Designing a minibinder against acyl carrier protein

The target was acyl carrier protein from Burkholderiales, a small protein that shuttles growing acyl chains between the enzymes of fatty acid synthesis.

Target sequence: MNSIERLQDLIHDKFDVDKSKIDPDAPFADYDIDSLTLAELIFAIEDEFHVNVPDSAATSITTLRGLAQLLDELTSAQTA

Starting minibinder, 82 residues: SGEQTEIAKLIVRSLKNKSREQRKEFKNKFLELAKRSGRDPYVILDEVFDIAFELAEGESEKIKKHLKKAKAFAKDYVKENQ

This is the structural model for those sequences.
Amino acid sequence: MNSIERLQDLIHDKFDVDKSKIDPDAPFADYDIDSLTLAELIFAIEDEFHVNVPDSAATSITTLRGLAQLLDELTSAQTA
Amino acid sequence: SGEQTEIAKLIVRSLKNKSREQRKEFKNKFLELAKRSGRDPYVILDEVFDIAFELAEGESEKIKKHLKKAKAFAKDYVKENQ
Repeated sequence: MNSIERLQDLIHDKFDVDKSKIDPDAPFADYDIDSLTLAELIFAIEDEFHVNVPDSAATSITTLRGLAQLLDELTSAQTA
Repeated sequence: SGEQTEIAKLIVRSLKNKSREQRKEFKNKFLELAKRSGRDPYVILDEVFDIAFELAEGESEKIKKHLKKAKAFAKDYVKENQ
């Protein structure tokens, strides 16, 4: 399961958002993920994947694809 | 104010307890306070988080880091609701 699918599942499970509405290339605001909900998502990711999301990266993420790329980078850095 | 202190307590408790309900509660109380007071929500946000950082002095570095991130996202949230 790739990071995009994992994050779609997480958003569906945590925030009750229909997976069909979660377009990886659309801004989070397009399917009603506001900045406070995004903060909750970031904290859930940090807890589940045992990563630290840098503040500058966290506030610059606007799409699921961007967040998935960041997650891949963070998990790769931990194993390196 | 006493109400700001209660909101600040909710922020810190929500991070410690990992409680989605407490995060939702602080959001609603903050919006209500800003609306009722007629004050600049960015100023209220700064005041509330200043109290929250004081309350969190004895907490773990993880909690303090999350509190810093939460403030940044809350500023964006205020901007989105302007």

The site was mostly helical. It combined hydrophobic target residues (F15, L36, L38, A39, I42, F43 and A58) with acidic ones (D34, E40, E46, D47 and D55) and neutral polar ones such as S35, N52 and T59. The binder faced it mainly with helices 2 and 4.

Each variant was made from the best design so far, called the baseline, and compared with it. All structures and changes in binding were computed, and none was confirmed by experiment.

1. R to F at position 20, together with E to K at position 80, reduced predicted binding. In the baseline, R20 on helix 2 lay against target F15 and hydrogen-bonded to the backbone of target K14, while E80 on helix 4 bonded to target S35. The variant could not be placed reliably, so the loss of these bonds was only a possible cause.

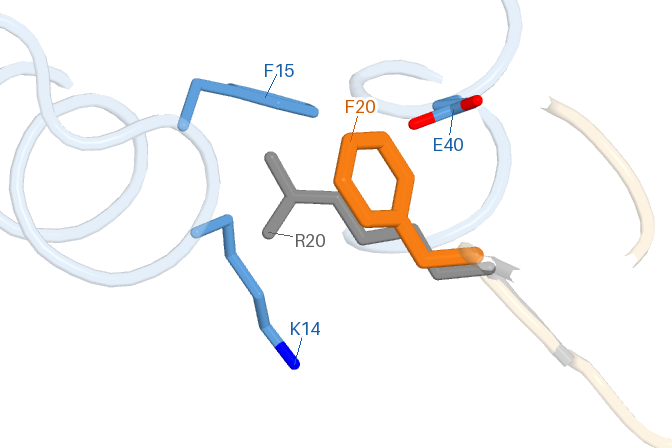
R to F at position 20, overlaid on the baseline pose near target K14, F15 and E40, with the old side chain gray, the new one orange and target residues blue. Only one of the repeated predictions is pictured each time, with dashes for its possible hydrogen bonds; the description keeps to bonds found in a majority of the models.

2. L to Q at position 15 and K to E at position 68 gave a large predicted loss. Binder L15, on helix 1, had rested on target F43, and binder K68 had grazed target D55. No dependable pose emerged, but a polar group beside the ring or an acid beside the aspartate could each have hurt.

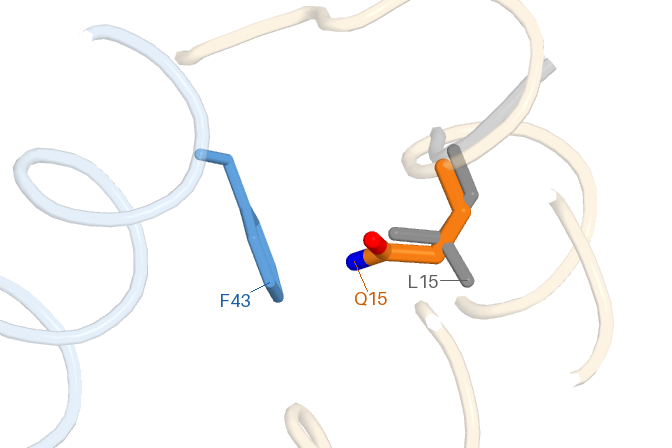
L to Q at position 15, overlaid on the baseline pose beside target F43.

3. K to H at position 69 with D to H at position 76 was disfavored by the calculation. K69, on helix 4, had formed salt bridges with target E46 and D55, hydrogen-bonded to target N52 and the V53 backbone, and leaned on target F43. Binder D76 had hardly reached the target. The variant's placement was uncertain, though a shorter, mostly neutral histidine seemed unlikely to sustain the lysine's network.

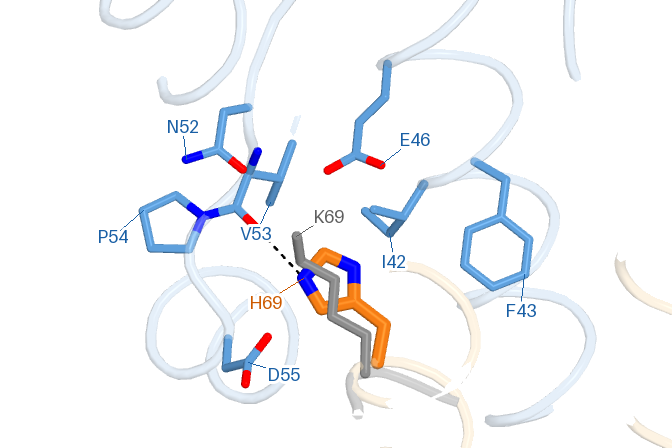
K to H at position 69, with target F43, E46, N52, V53 and D55.

4. R to T at position 23 and A to L at position 70 greatly improved predicted binding. On helix 2, T23 kept the arginine's contact with target E40 and added a hydrogen bond to it. On helix 4, L70 packed against target F43, which alanine had only brushed. The new bond, better burial of the ring, or both could explain the gain. This variant became the baseline.

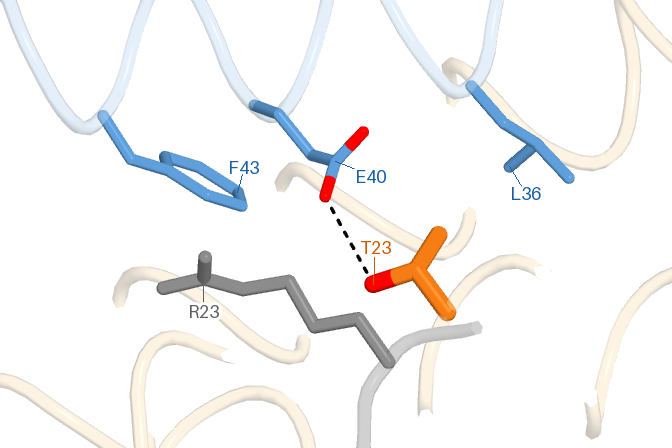
R to T at position 23, with target L36, E40 and F43.

5. K to F at position 69 plus L to I at position 70 was predicted to destabilize the complex severely. Binder F69 packed against target I42, F43, D55 and A58, but gave up the salt bridge to target E46 and the bonds to N52 and V53. Binder I70 kept target F43 and added L36, so the lost polar network was the likelier cause.

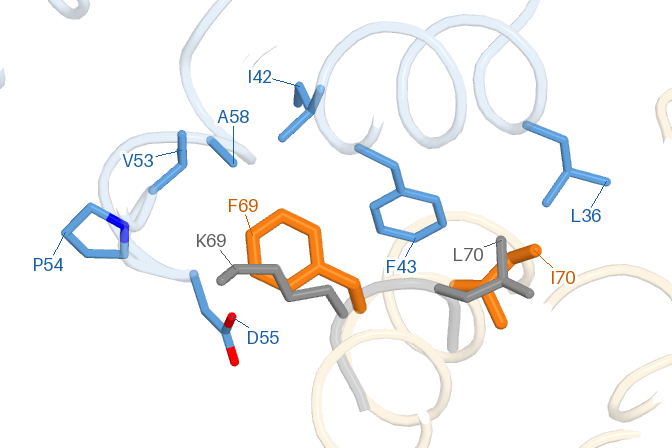
K to F at position 69 and L to I at position 70, with target L36, I42, F43, D55 and A58.

6. F to D at position 26, a lone mutation, sharply reduced predicted binding. This helix 2 phenylalanine had covered target L36. The variant had no trustworthy pose, but a small charged group was probably a poor substitute against a hydrophobic leucine.

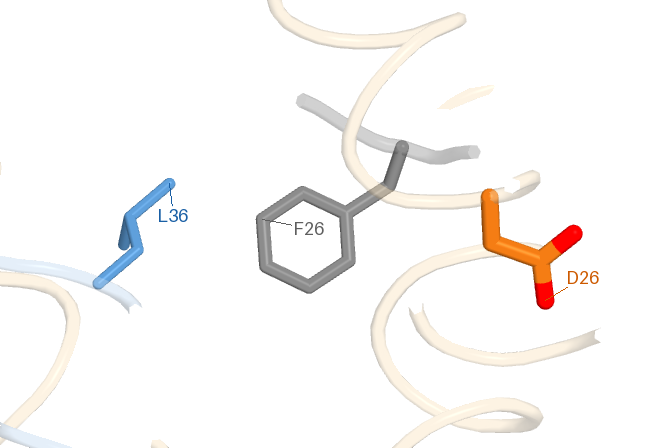
F to D at position 26, overlaid on the baseline pose beside target L36.

7. The variant with R to L at position 20 and K to T at position 65 was inferior by the score. Binder L20 touched target K14, F15 and E40 but lacked the arginine's hydrogen bond to the F15 backbone. Binder T65 lost the lysine's faint contacts with target E46 and N52. Extra packing apparently did not repay the missing polar interactions.

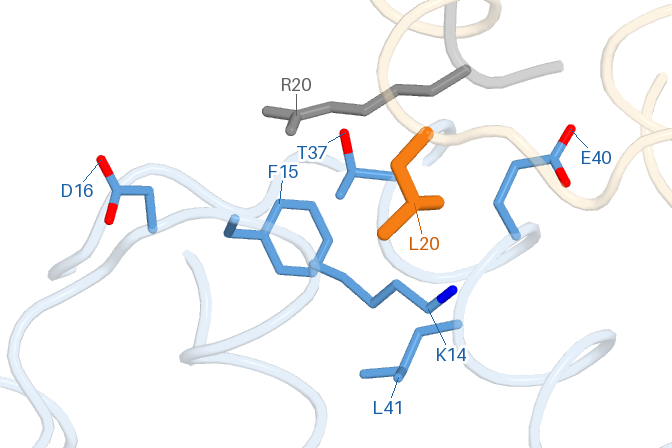
R to L at position 20, with target K14, F15 and E40.

8. R to Y at position 20 and F to K at position 73 were strongly disfavored by the calculation. F73, on helix 4, had nestled among target S35, L38, A39, I42 and A58, whereas lysine reached only S35 and A39. Binder Y20 stayed against target F15 without the backbone bond. Bringing a charge to a largely nonpolar pocket probably contributed.

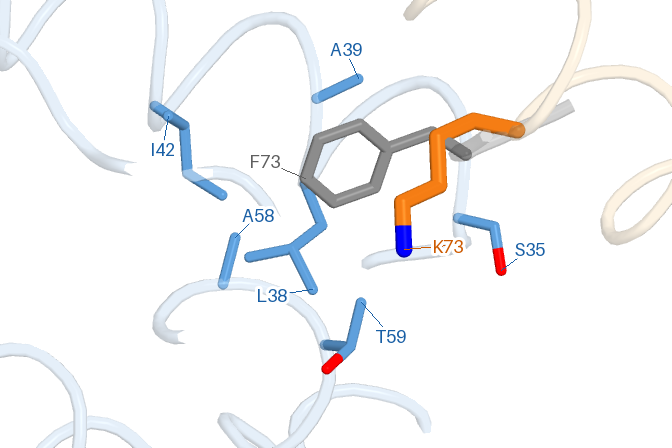
F to K at position 73, with target S35, L38, A39, I42 and A58.

9. K to H at position 69, paired with E to N at position 80, produced a large predicted loss. Binder H69 hydrogen-bonded to target D55 but lost the links to target E46, N52 and V53. Binder N80 lost both of the glutamate's bonds to target S35. A new bond from binder D76 to that serine was evidently not enough to compensate.

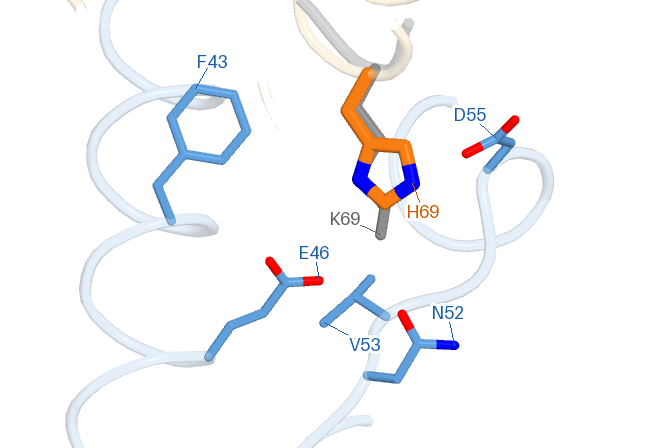
K to H at position 69, with target F43, E46, N52, V53 and D55.

10. R to T at position 20, on its own, was predicted to stabilize the complex. Threonine gave up the bond to the backbone of target F15 but stayed packed against that residue. It also settled against target E40, hydrogen-bonding through both its side chain and its backbone. A short hydroxyl side chain seemed well suited to holding this carboxylate, and T20 was carried forward.

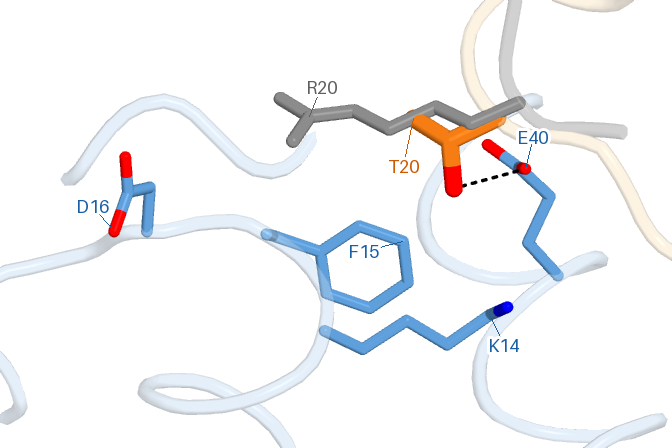
R to T at position 20, with target K14, F15, D16 and E40.

11. With D to L at position 76 and Y to F at position 77, predicted binding was essentially unchanged. Binder L76 gained packing against target T59, and binder F77 kept the tyrosine's contacts with target D34 and L36. Both mutations may have been nearly neutral, or their effects may have cancelled. The baseline stayed as it was.

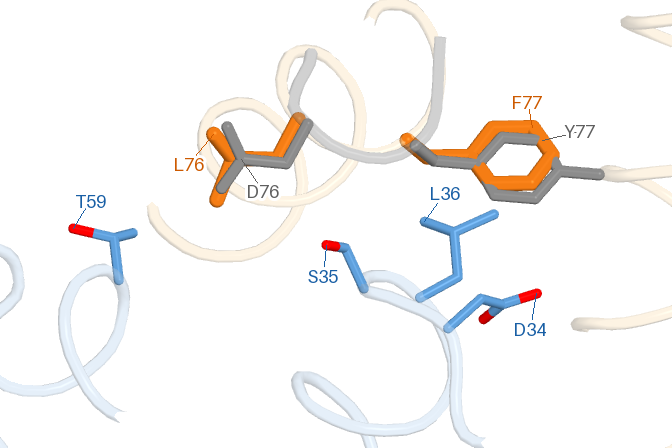
D to L at position 76 and Y to F at position 77, with target D34, S35, L36 and T59.

12. F to W at position 73 reduced predicted binding. Tryptophan retained the phenylalanine's contacts and also reached target I42, yet binder T20 lost its packing and both bonds with target E40. The bulkier ring may have shifted the binder enough to disturb helix 2, trading a local contact for distant ones.

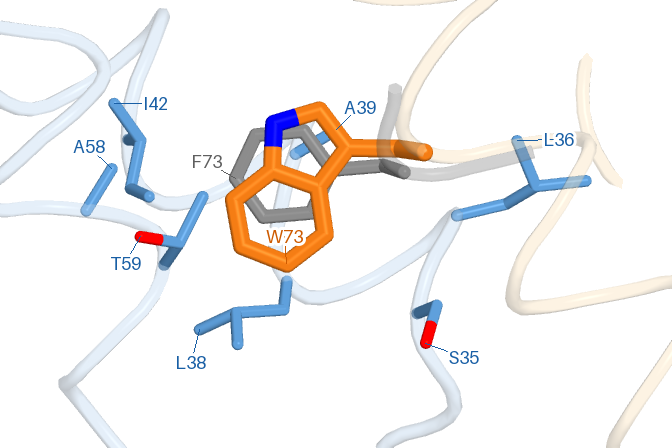
F to W at position 73, with target S35, L38, A39, I42 and A58.

13. T to R at position 20 with A to I at position 74 was far inferior by the score. Arginine exchanged the threonine's two hydrogen bonds to target E40 for a salt bridge, and bonded to the backbone of target K14. Binder I74 only skimmed target L36, as alanine had, while binder Y77 lost its contact there. The reversion probably undid the gain of variant 10, and crowding by isoleucine may have added to the cost.

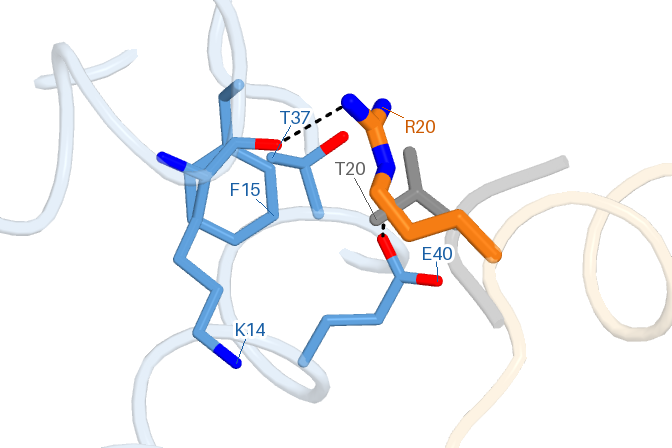
T to R at position 20, with target K14, F15, T37 and E40.

14. F to M at position 73 and E to G at position 80 led to a predicted loss. Methionine still reached target L38, A39 and A58 and added I42, but left S35. Glycine removed both hydrogen bonds to that serine and may also have loosened helix 4. The two effects could not be separated.

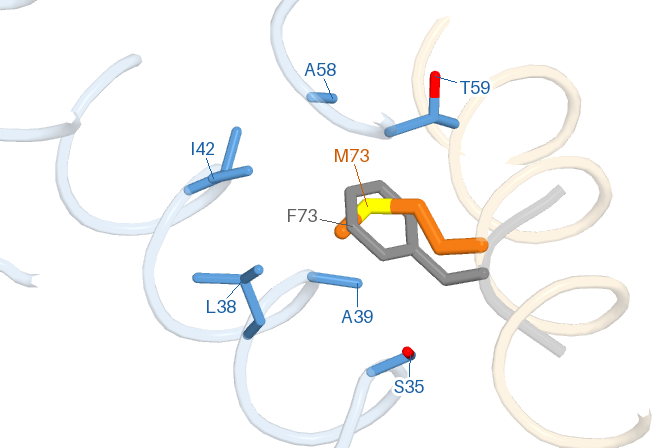
F to M at position 73, with target S35, L38, A39, I42 and A58.

15. A to L at position 72 and D to L at position 76 were favored by the calculation. Both original residues had made only glancing contacts. Now binder L72 lay against target D55, and binder L76 and F73 against target T59. Binder K69 gained a salt bridge to target D55 while losing its packing there and its bond to N52. Broader coverage by helix 4 plausibly helped, and variant 11 hinted that L76 alone might not suffice. Both leucines joined the baseline.

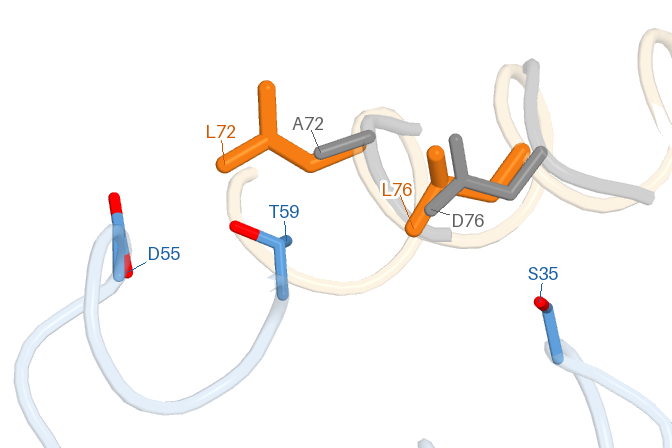
A to L at position 72 and D to L at position 76, with target S35, D55 and T59.

16. T to F at position 23 and F to T at position 73 greatly reduced predicted binding. Binder F23 spread over target L36, T37 and E40 but lost the hydrogen bond to E40, and binder T20 lost part of its own hold on that residue. Binder T73 no longer reached target L38, A58 or T59. Both regions probably suffered.

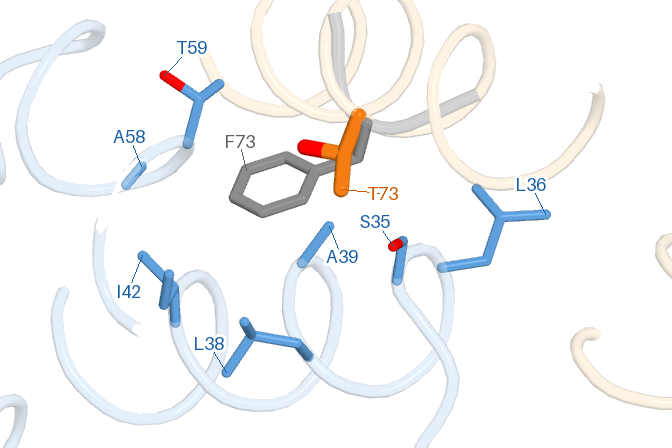
F to T at position 73, with target S35, L38, A39, A58 and T59.

17. F to S at position 73 plus Y to M at position 77 was predicted to destabilize the complex strongly. Serine made only marginal contacts where the ring had fitted. Binder M77 kept target L36 but lost D34, and binder E80 sat close to that same aspartate. An underfilled pocket and repulsion between the acids were both plausible causes.

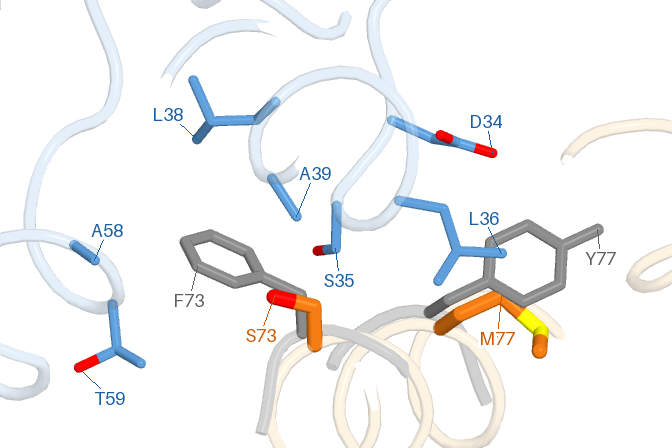
F to S at position 73 and Y to M at position 77, with target D34, S35, L36, L38, A39 and A58.

18. S to Y at position 19 and T to K at position 23 brought a large predicted loss. Binder Y19, in a loop, found no lasting partner where serine had grazed target E40. Binder K23 formed a salt bridge with target E40, bonded to T37 and touched L36, but binder T20 lost its packing on target F15 and E40 and its backbone bond. The longer lysine may have displaced a better arrangement.

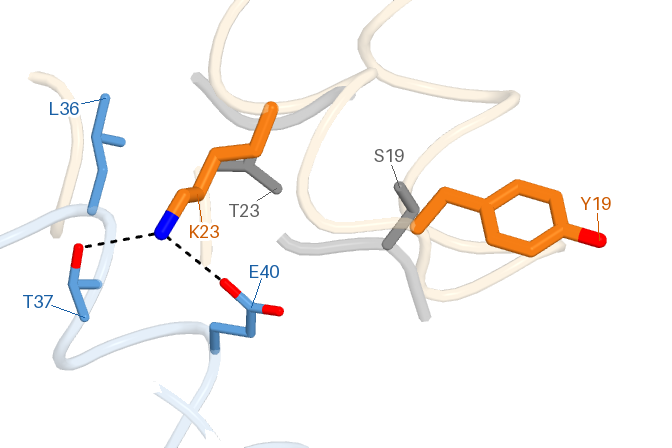
S to Y at position 19 and T to K at position 23, with target L36, T37 and E40.

The best design overall was variant 15, far superior to the start by the score. It carried T20, T23, L70, L72 and L76, and its interface was predicted with confidence.

Final sequence: SGEQTEIAKLIVRSLKNKSTEQTKEFKNKFLELAKRSGRDPYVILDEVFDIAFELAEGESEKIKKHLKKLKLFAKLYVKENQ

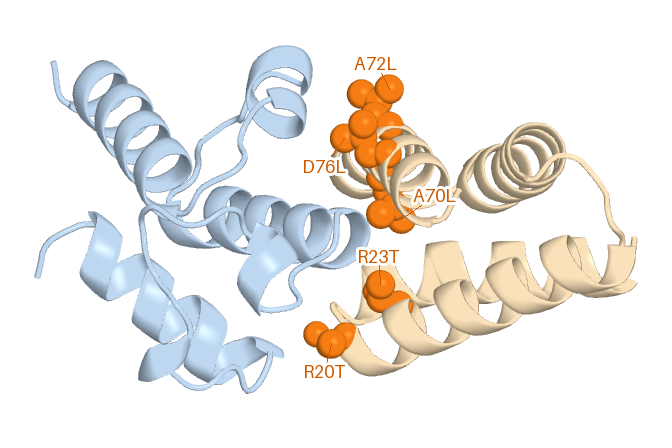
The final complex, with the target pale blue, the binder pale orange and side chains that differ from the start shown as orange spheres.

On binder helix 4, the predictions favored hydrophobic coverage around a well-connected lysine. Phenylalanine suited position 73, in the pocket by target L38, A39 and A58: tryptophan was inferior, as was every paired variant with K, M, T or S there. Leucines at 70, 72 and 76 covered target F43, D55 and T59. Binder K69 linked target E46, D55 and the V53 backbone, while binder E80 held target S35.

On helix 2, the predictions favored threonines at 20 and 23 to hydrogen-bond with target E40, and phenylalanine at 26 against target L36. They argued against an acid at 26 and, with less certainty because the mutations came in pairs, against replacing binder L15, K69 or E80. Long basic side chains at 20 and 23 also appeared best avoided: although the target was acidic, variants with a salt bridge to its E40 ranked below those that held it with two short threonines.